An exposed β-strand edge poses a chemical problem: its backbone amides and carbonyls need hydrogen-bond partners, and water already provides them. A binder has to displace that water while fitting its side chains against the neighbouring helices and loops. Here the edge belongs to the UPF0336 protein SacxiDRAFT_1657, from Actinomycetes.

The target: MVVDGLRPHCPRPTAASAAPEAGSLPFVPLDPSFAGRTYPPTTTYEVSRAKIAEFAEAIGDDNPLYRDPDAARSAGYPDVIAPPTFLTIINLASINAIVADPELGLDYSRMVHGDQRFTHHRPVHAGDVLRLTTHIDDVFARAGNDFLNVRADVETTAGEAVCTTHAQLVVRGE

The starting design, a 63-residue minibinder: MPLPYPYTYRFRFRIVDGRPVVDLFIPSGEPNAEAHAAAARHLAAEVFGVDPDEVDVRIRFED

Here is the predicted structure of the unmutated complex.
Amino acid sequence: MVVDGLRPHCPRPTAASAAPEAGSLPFVPLDPSFAGRTYPPTTTYEVSRAKIAEFAEAIGDDNPLYRDPDAARSAGYPDVIAPPTFLTIINLASINAIVADPELGLDYSRMVHGDQRFTHHRPVHAGDVLRLTTHIDDVFARAGNDFLNVRADVETTAGEAVCTTHAQLVVRGE
Amino acid sequence: MPLPYPYTYRFRFRIVDGRPVVDLFIPSGEPNAEAHAAAARHLAAEVFGVDPDEVDVRIRFED
């Protein structure tokens, strides 16, 4: 059965990480008290012109604001700006923090990334030095699945808010 | 000169008839929808663990 935003497949068992199977053990939802958990900030990521241009080329966007510093400055930016999905390159750190938390004990093979949002408080530009802080905003169960609403706050090293990300992760109970 | 912010970009990932699908929600009148679709395709490929050419991108305009 396919549900919107969920992978349809039974997880593949592994010897070291075999999660309870449907029909063998009852579904036990994640403890809702995991809501509010915050993970240590990542190491810093310095945004470069070269990486912005590489990303823009990969998505086929020839907007001069991503490539030409003079065009970007004429438009009022400090340097070339990044396309709106650029922060996907560091957003995986928030997912990795969740997957790696031994107290959550999530079975990665049952996890589906259901929804993703990026709310930019300003554009990312070359010269930004960023770090990402991951929070679990909500944990709930529905129809035998666990849902985690995960937020990442992306800030400069000086504490300026640049982007807030939201992801909904779904862990199949079966 | 700063653009109007905050500015939100949203994706929804689904399996439809065994195929990976991403819905990309963008404002009506947003220019360069194909580049946004390309970005959505690359993100979804990472999310699903598949080649980007296996992903069906569906643009949803929001007012």
């Amino acid at each position: 059965m396919v549900v919107d935003g969920l992978r349809p497949h039974c997880p593949r068992p592994t010897a070291a990480s075999a999660a309870p199977e449907a029909g063998s053990l009852p579904f036990v939802p994640l403890d809702p008290s995991f809501a509010g958990r915050t993970y240590p900030p990542t190491t810093t990521y310095e945004v470069s012109r070269a990486k912005i241009a590489e990303f823009a080329e990969a998505i086929g966007d020839d907007n001069p604001l991503y490539r030409d510093p003079d065009a970007a400055r004429s438009a009022g930016y400090p340097d070339v700006i990044a396309p709106p999905t650029f922060l996907t390159i560091i957003n995986l750190a928030s997912i990795n923090a969740i997957v790696a938390d031994p107290e959550l004990g999530l079975d990665y093979s049952r996890m589906v990334h259901g929804d993703q949002r990026f709310t930019h408080h300003r554009p990312v530009h070359a010269g930004d030095v960023l770090r990402l802080t991951t929070h679990i905003d909500d944990v709930f169960a529905r129809a035998g699945n666990d849902f985690l609403n995960v937020r990442a706050d992306v800030e400069t090293t000086a504490g300026e808010a640049v982007c807030t990300t939201h992801a909904q992760l779904v862990v199949r109970g079966e | 000169m700063p653009l109007p912010y905050p500015y939100t970009y949203r994706f929804r990932f689904r399996i439809v008839d065994g195929r990976p699908v991403v819905d990309l929600f963008i404002p009506s009148g947003e220019p360069n929808a194909e580049a946004h679709a390309a970005a959505a395709r690359h993100l979804a490929a990472e999310v699903f663990g598949v080649d980007p050419d296996e992903v069906d991108v569906r643009i949803r305009f929001e007012d």

All structures and outcomes here come from computation, and none has been measured in the lab.

The binder's first strand pairs with the target's Gly114 to His120, and its first helix lies alongside. Each candidate makes replacements in the working design, the best binder so far, which is initially the starting design.

Q: What does tyrosine in place of Val47 do?

A: Predicted binding is reduced. On the binder's helix, valine rests against the target's His113. Tyrosine instead reaches target residues Met111 and Leu169, with a backbone hydrogen bond to Tyr108. The binder shifts and its Phe13 leaves His113, suggesting that the ring fits only by disturbing other contacts.

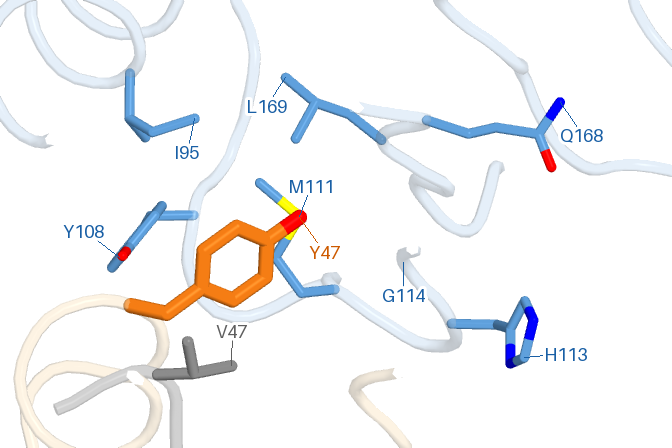
Tyrosine (orange) in place of Val47 (gray), with the target's Tyr108, Met111, His113 and Leu169 in blue. Each close-up shows one of several predicted models, with close polar atoms joined by dashes; the text goes by what most predictions agree on, which may be fewer bonds.

Q: How about leucine in place of Ile15, with isoleucine in place of Leu43?

A: This candidate ranks worse. Strand position 15 loses a marginal contact, helix position 43 still meets the target's Thr88, and the binder's Phe13 parts from target Gln116. Both replacements only move a branch point, so shape probably matters, though either could be responsible.

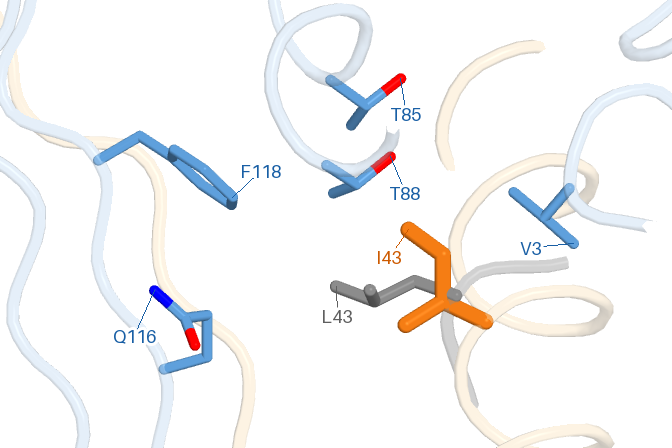
Isoleucine in place of Leu43, near the target's Thr88, Gln116 and Phe118.

Q: And phenylalanine in place of Leu3, with alanine in place of Val47?

A: The result is a poorer predicted binder. The new loop phenylalanine only grazes the target's Tyr77, where leucine sat snugly, and alanine no longer reaches target His113. A new salt bridge from binder Arg12 to target Asp115 apparently cannot compensate.

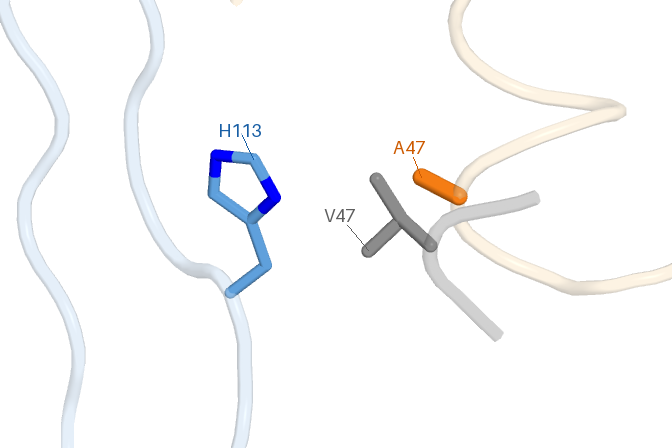
Alanine in place of Val47, with the target's His113.

Q: What happens with serine in place of Phe11?

A: Predicted binding is sharply reduced. Phe11 sits mid-strand, touching the target's Thr85, Gln116 and Phe118, and with serine the binder cannot be placed reliably. Serine could make the same backbone hydrogen bond to Gln116, so the missing ring is the likely cause.

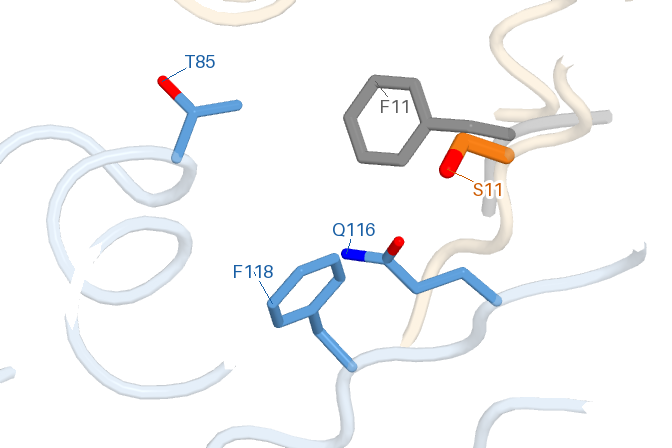
Serine in place of Phe11, with the target's Thr85, Gln116 and Phe118.

Q: What about valine in place of Tyr5?

A: Predicted binding is essentially unchanged. The loop tyrosine lies along the target's His120 to Pro123, whereas valine makes no lasting contact. The binder's Tyr7 picks up His120 and Pro123, which may cover the loss. The working design stays as it is.

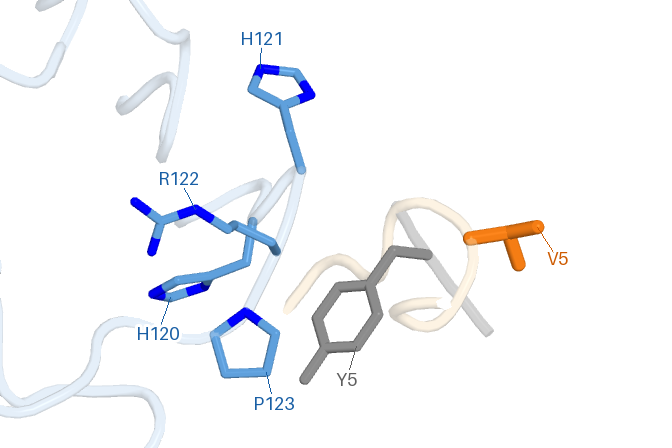
Valine in place of Tyr5, with the target's His120 to Pro123.

Q: How does asparagine in place of Tyr9 fare, alongside valine in place of Phe13?

A: The pair ranks far worse, with no trustworthy bound structure. Tyr9 had covered the target's Pro84 and Thr85, and Phe13 the target's His113 and Gln116. Two strand aromatics go at once, so their effects cannot be separated here.

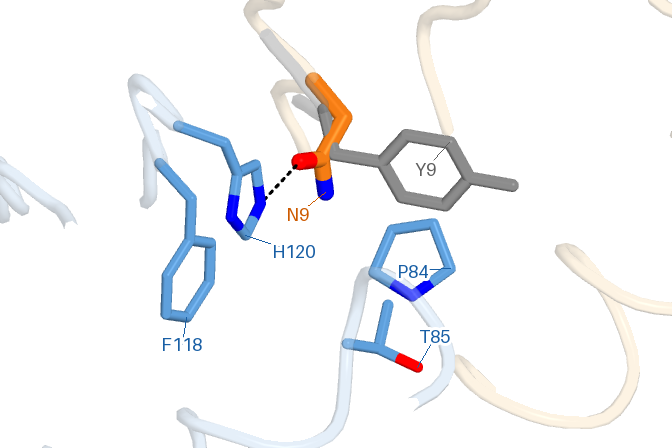
Asparagine in place of Tyr9, with the target's Pro84, Thr85 and Phe118.

Q: What does threonine in place of Phe13 do?

A: It is predicted to bind far more weakly, and no dependable placement emerges. Threonine generally suits β-strands, so the ring's contact with the target's His113 and Gln116 probably supplies something that backbone pairing cannot.

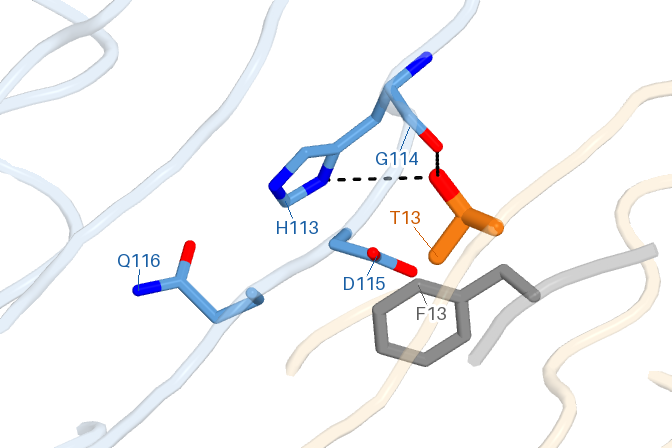
Threonine in place of Phe13, with the target's His113 to Gln116.

Q: And glutamine in place of Tyr5?

A: This one ranks worse. Glutamine keeps the target's Arg122 and Pro123 but gives up His120 and His121. Valine lost more without penalty, so the contacts do not explain the result.

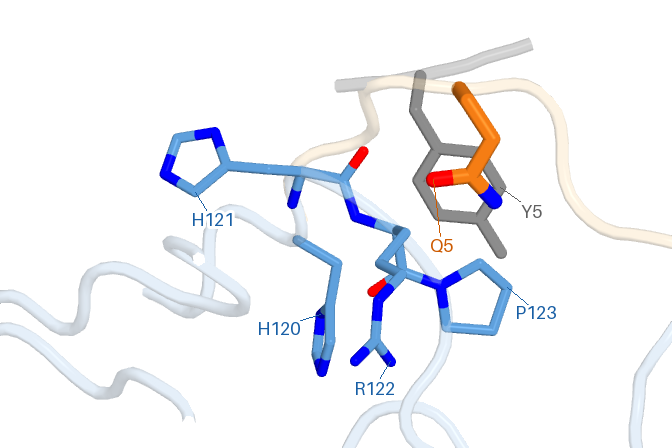
Glutamine in place of Tyr5, with the target's His120 to Pro123.

Q: What happens with phenylalanine in place of Leu43?

A: Predicted binding is greatly improved, and this becomes the working design. Leucine reached only the target's Thr88, while phenylalanine also reaches Gln116 and Phe118 on the target's strand. The binder's Phe11 now meets Thr88 too. The larger, flat ring plausibly fills space between the target's helix and strand.

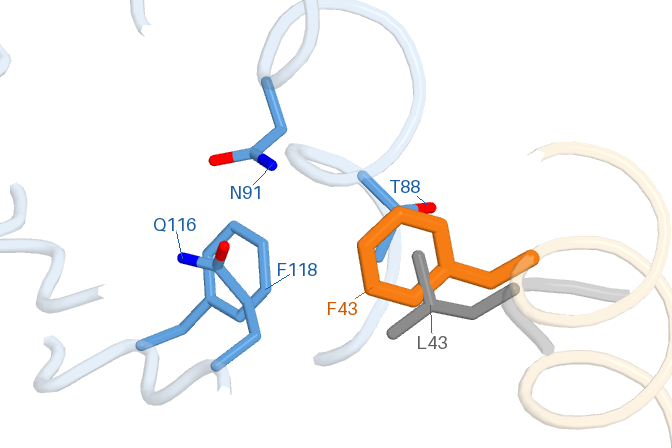
Phenylalanine in place of Leu43, with the target's Thr88, Gln116 and Phe118.

Q: How about proline in place of Ala33, with isoleucine in place of Ala38?

A: This is a better predicted binder, and both helix replacements are kept. Isoleucine offers the target's Ile59 more hydrophobic surface than alanine did. Proline stays off the target but may steady the start of the helix. The binder's His36 also gains a hydrogen bond to target Thr85. Neither replacement can take sole credit.

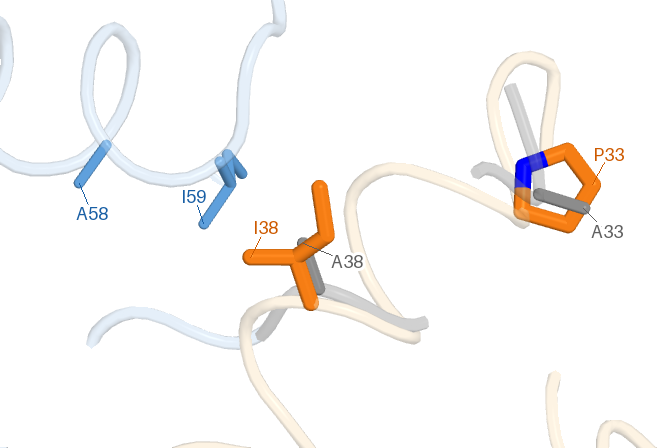
Isoleucine in place of Ala38 and proline in place of Ala33, with the target's Ala58 and Ile59.

Q: What comes of isoleucine in place of Tyr5, with glutamine in place of His36?

A: The candidate ranks better, and both replacements join the working design. Isoleucine retains only the target's His121. Glutamine preserves histidine's contact with target Pro84 and hydrogen bond to Thr85, and adds a hydrogen bond to target Asp61. An amide bridging these polar groups is a plausible explanation, though it is not tested alone.

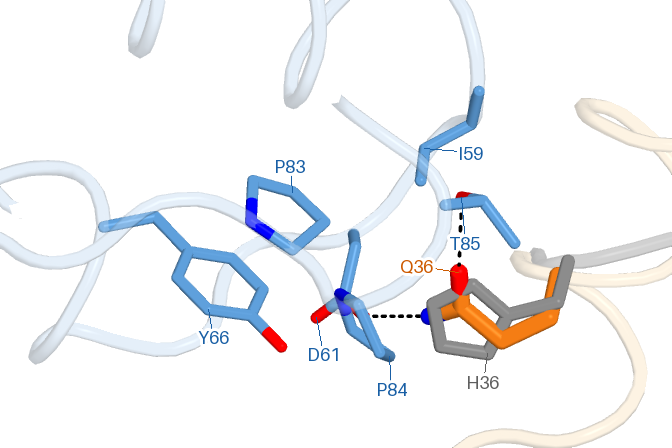
Glutamine in place of His36, with the target's Asp61, Pro84 and Thr85.

Q: What about tyrosine in place of Arg12, with leucine in place of Gln36?

A: Predicted binding is reduced. Strand position 12 only skims the target either way. Leucine still touches the target's Pro84 and Thr85, but its side chain cannot hydrogen-bond to Asp61 or Thr85. That seems the likelier cost, although the tyrosine may contribute.

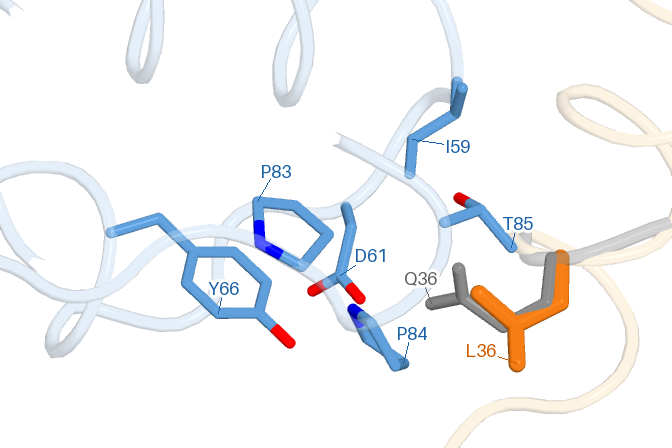
Leucine in place of Gln36, with the target's Asp61, Pro84 and Thr85.

Q: And serine in place of Thr8, with glutamate in place of Phe48?

A: The pair ranks about the same and is not kept. Serine retains the contact with the target's Arg117 and the hydrogen bond to Thr119, so threonine's methyl looks dispensable. Helix position 48 hardly engages the target with either residue.

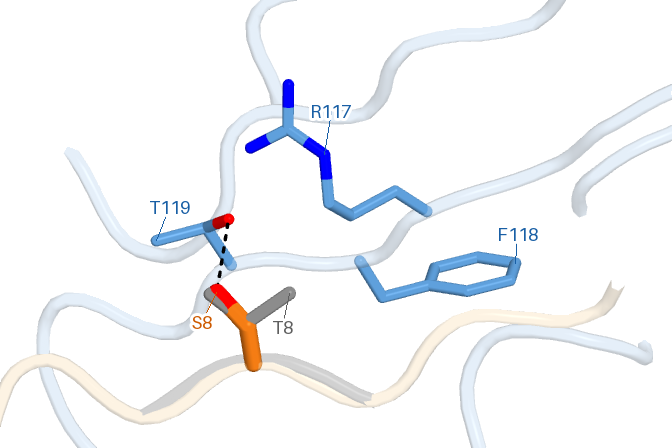
Serine in place of Thr8, with the target's Arg117 and Thr119.

Q: What does phenylalanine in place of Tyr9 do?

A: Predicted binding is about level, so tyrosine stays. The ring still lies on the target's Pro84 and now touches Thr85, while the backbone remains paired with target Phe118. The hydroxyl appears to add little.

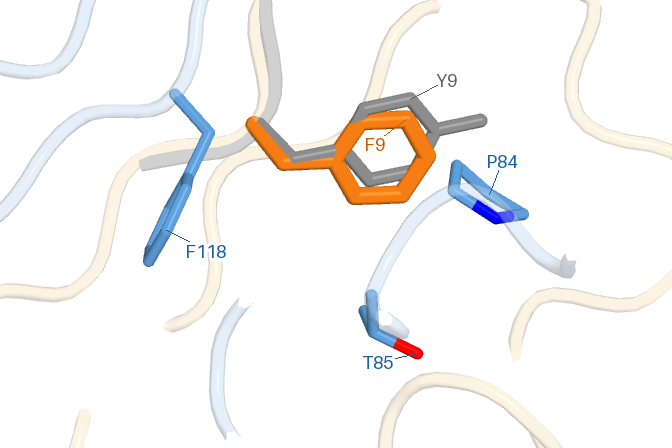
Phenylalanine in place of Tyr9, with the target's Pro84, Thr85 and Phe118.

Q: How does leucine in place of Glu46 fare?

A: It ranks much the same and is set aside. Neither residue holds a stable target contact from this helix position, so the extra hydrophobic surface presumably has nothing to bury against.

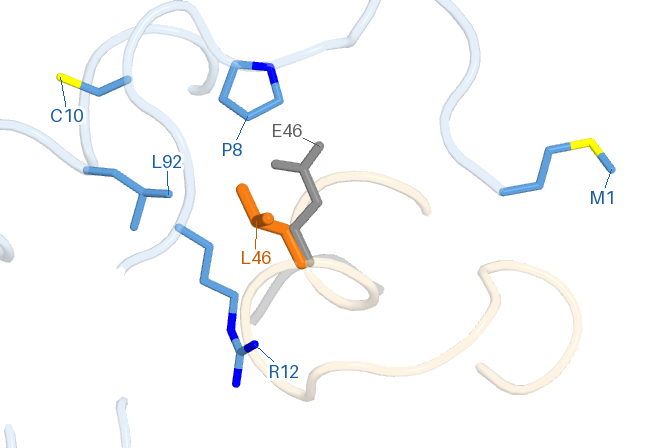
Leucine in place of Glu46, with the target's Pro8, Arg12 and Leu92.

Q: What about aspartate in place of Glu46, with leucine in place of Phe48?

A: Predicted binding is effectively unchanged, and neither is adopted. Aspartate gains contact with the target's Pro8 and a backbone hydrogen bond to the target's Arg12, while position 48 remains unengaged. These peripheral contacts bring no evident benefit.

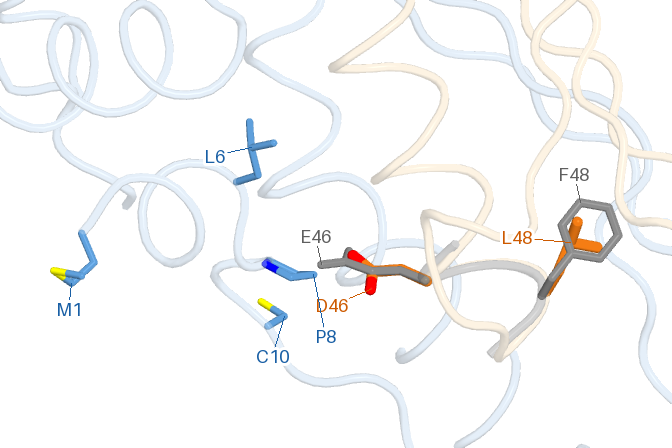
Aspartate in place of Glu46 and leucine in place of Phe48, with the target's Leu6 and Pro8.

Q: What happens with valine in place of Tyr9 and aspartate in place of Asn32?

A: The candidate ranks about level with the working design, which stands. Valine maintains the contact with target Pro84 and the backbone bond to Phe118, suggesting that a ring is optional here. The loop aspartate puts a negative charge beside the target's Asp61, with no net penalty for the pair.

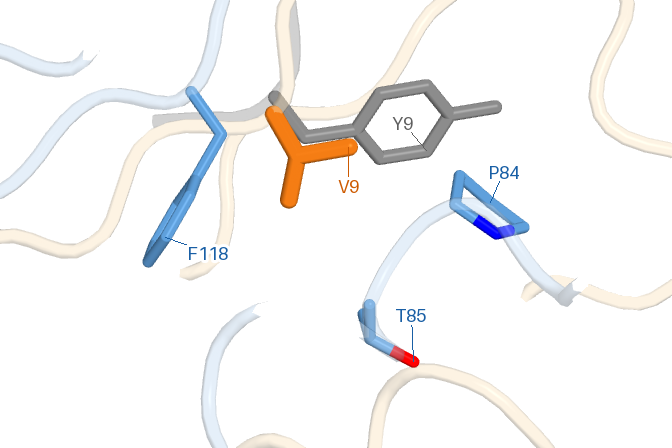
Valine in place of Tyr9, with the target's Pro84, Thr85 and Phe118.

Q: And lysine in place of Arg12?

A: Predicted binding hardly moves, and arginine stays. Both side chains are positive, and both only brush the target's Gly114 and Asp115.

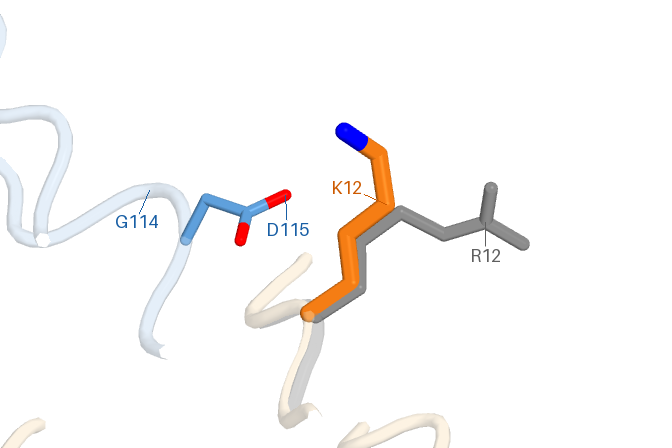
Lysine in place of Arg12, with the target's Gly114 and Asp115.

Q: How about aspartate in place of Asn32, with leucine in place of Phe43?

A: This candidate is predicted to bind more weakly. Leucine keeps the target's Thr88 but loses Gln116 and Phe118, and aspartate again sits near target Asp61. Since that aspartate was tolerated in another pairing, losing the ring is the likelier cause.

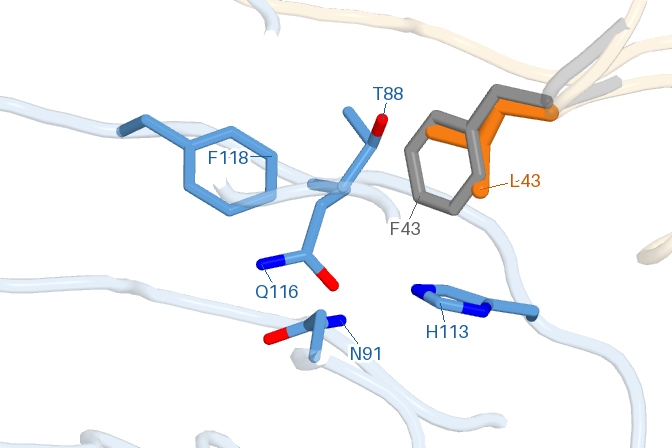
Leucine in place of Phe43, with the target's Thr88, Gln116 and Phe118.

The best design overall, a far better predicted binder than the start, carries isoleucine in place of Tyr5, proline in place of Ala33, glutamine in place of His36, isoleucine in place of Ala38 and phenylalanine in place of Leu43.

Its sequence: MPLPIPYTYRFRFRIVDGRPVVDLFIPSGEPNPEAQAIAARHFAAEVFGVDPDEVDVRIRFED

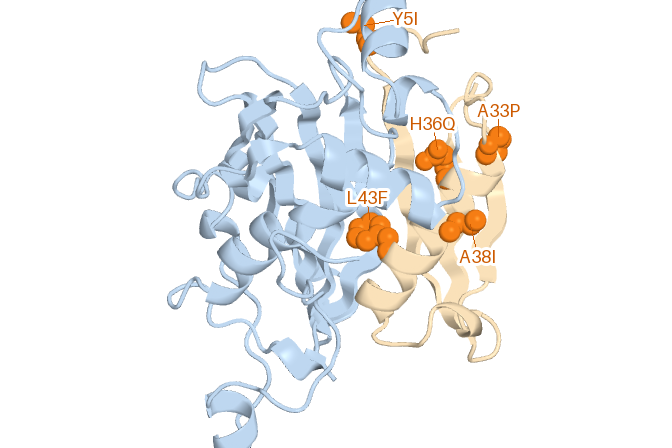
The final complex, with the target pale blue, the binder pale orange and the replaced side chains as orange spheres.

For this target, the predictions favor a strand paired with the Gly114 to His120 edge and supported by aromatic rings. The binder's Phe11 and Phe43 share the target's Thr88, Gln116 and Phe118, while binder Phe13 covers target His113. With less certainty, because they changed in pairs, the predictions also favor a hydrogen-bonding glutamine at binder position 36, between the target's Asp61 and Thr85, and a larger hydrophobic residue at 38, against target Ile59, together with proline at 33.

Binder position 9 accepts tyrosine, phenylalanine or valine, position 8 accepts threonine or serine, and 46 and 48 tolerate varied chemistry. Valine remains the preferred residue at 47. The things to avoid are small polar residues at 11 or 13, giving up the ring at 43, tyrosine at 47, glutamine at 5 and, probably, a purely hydrophobic side chain at 36.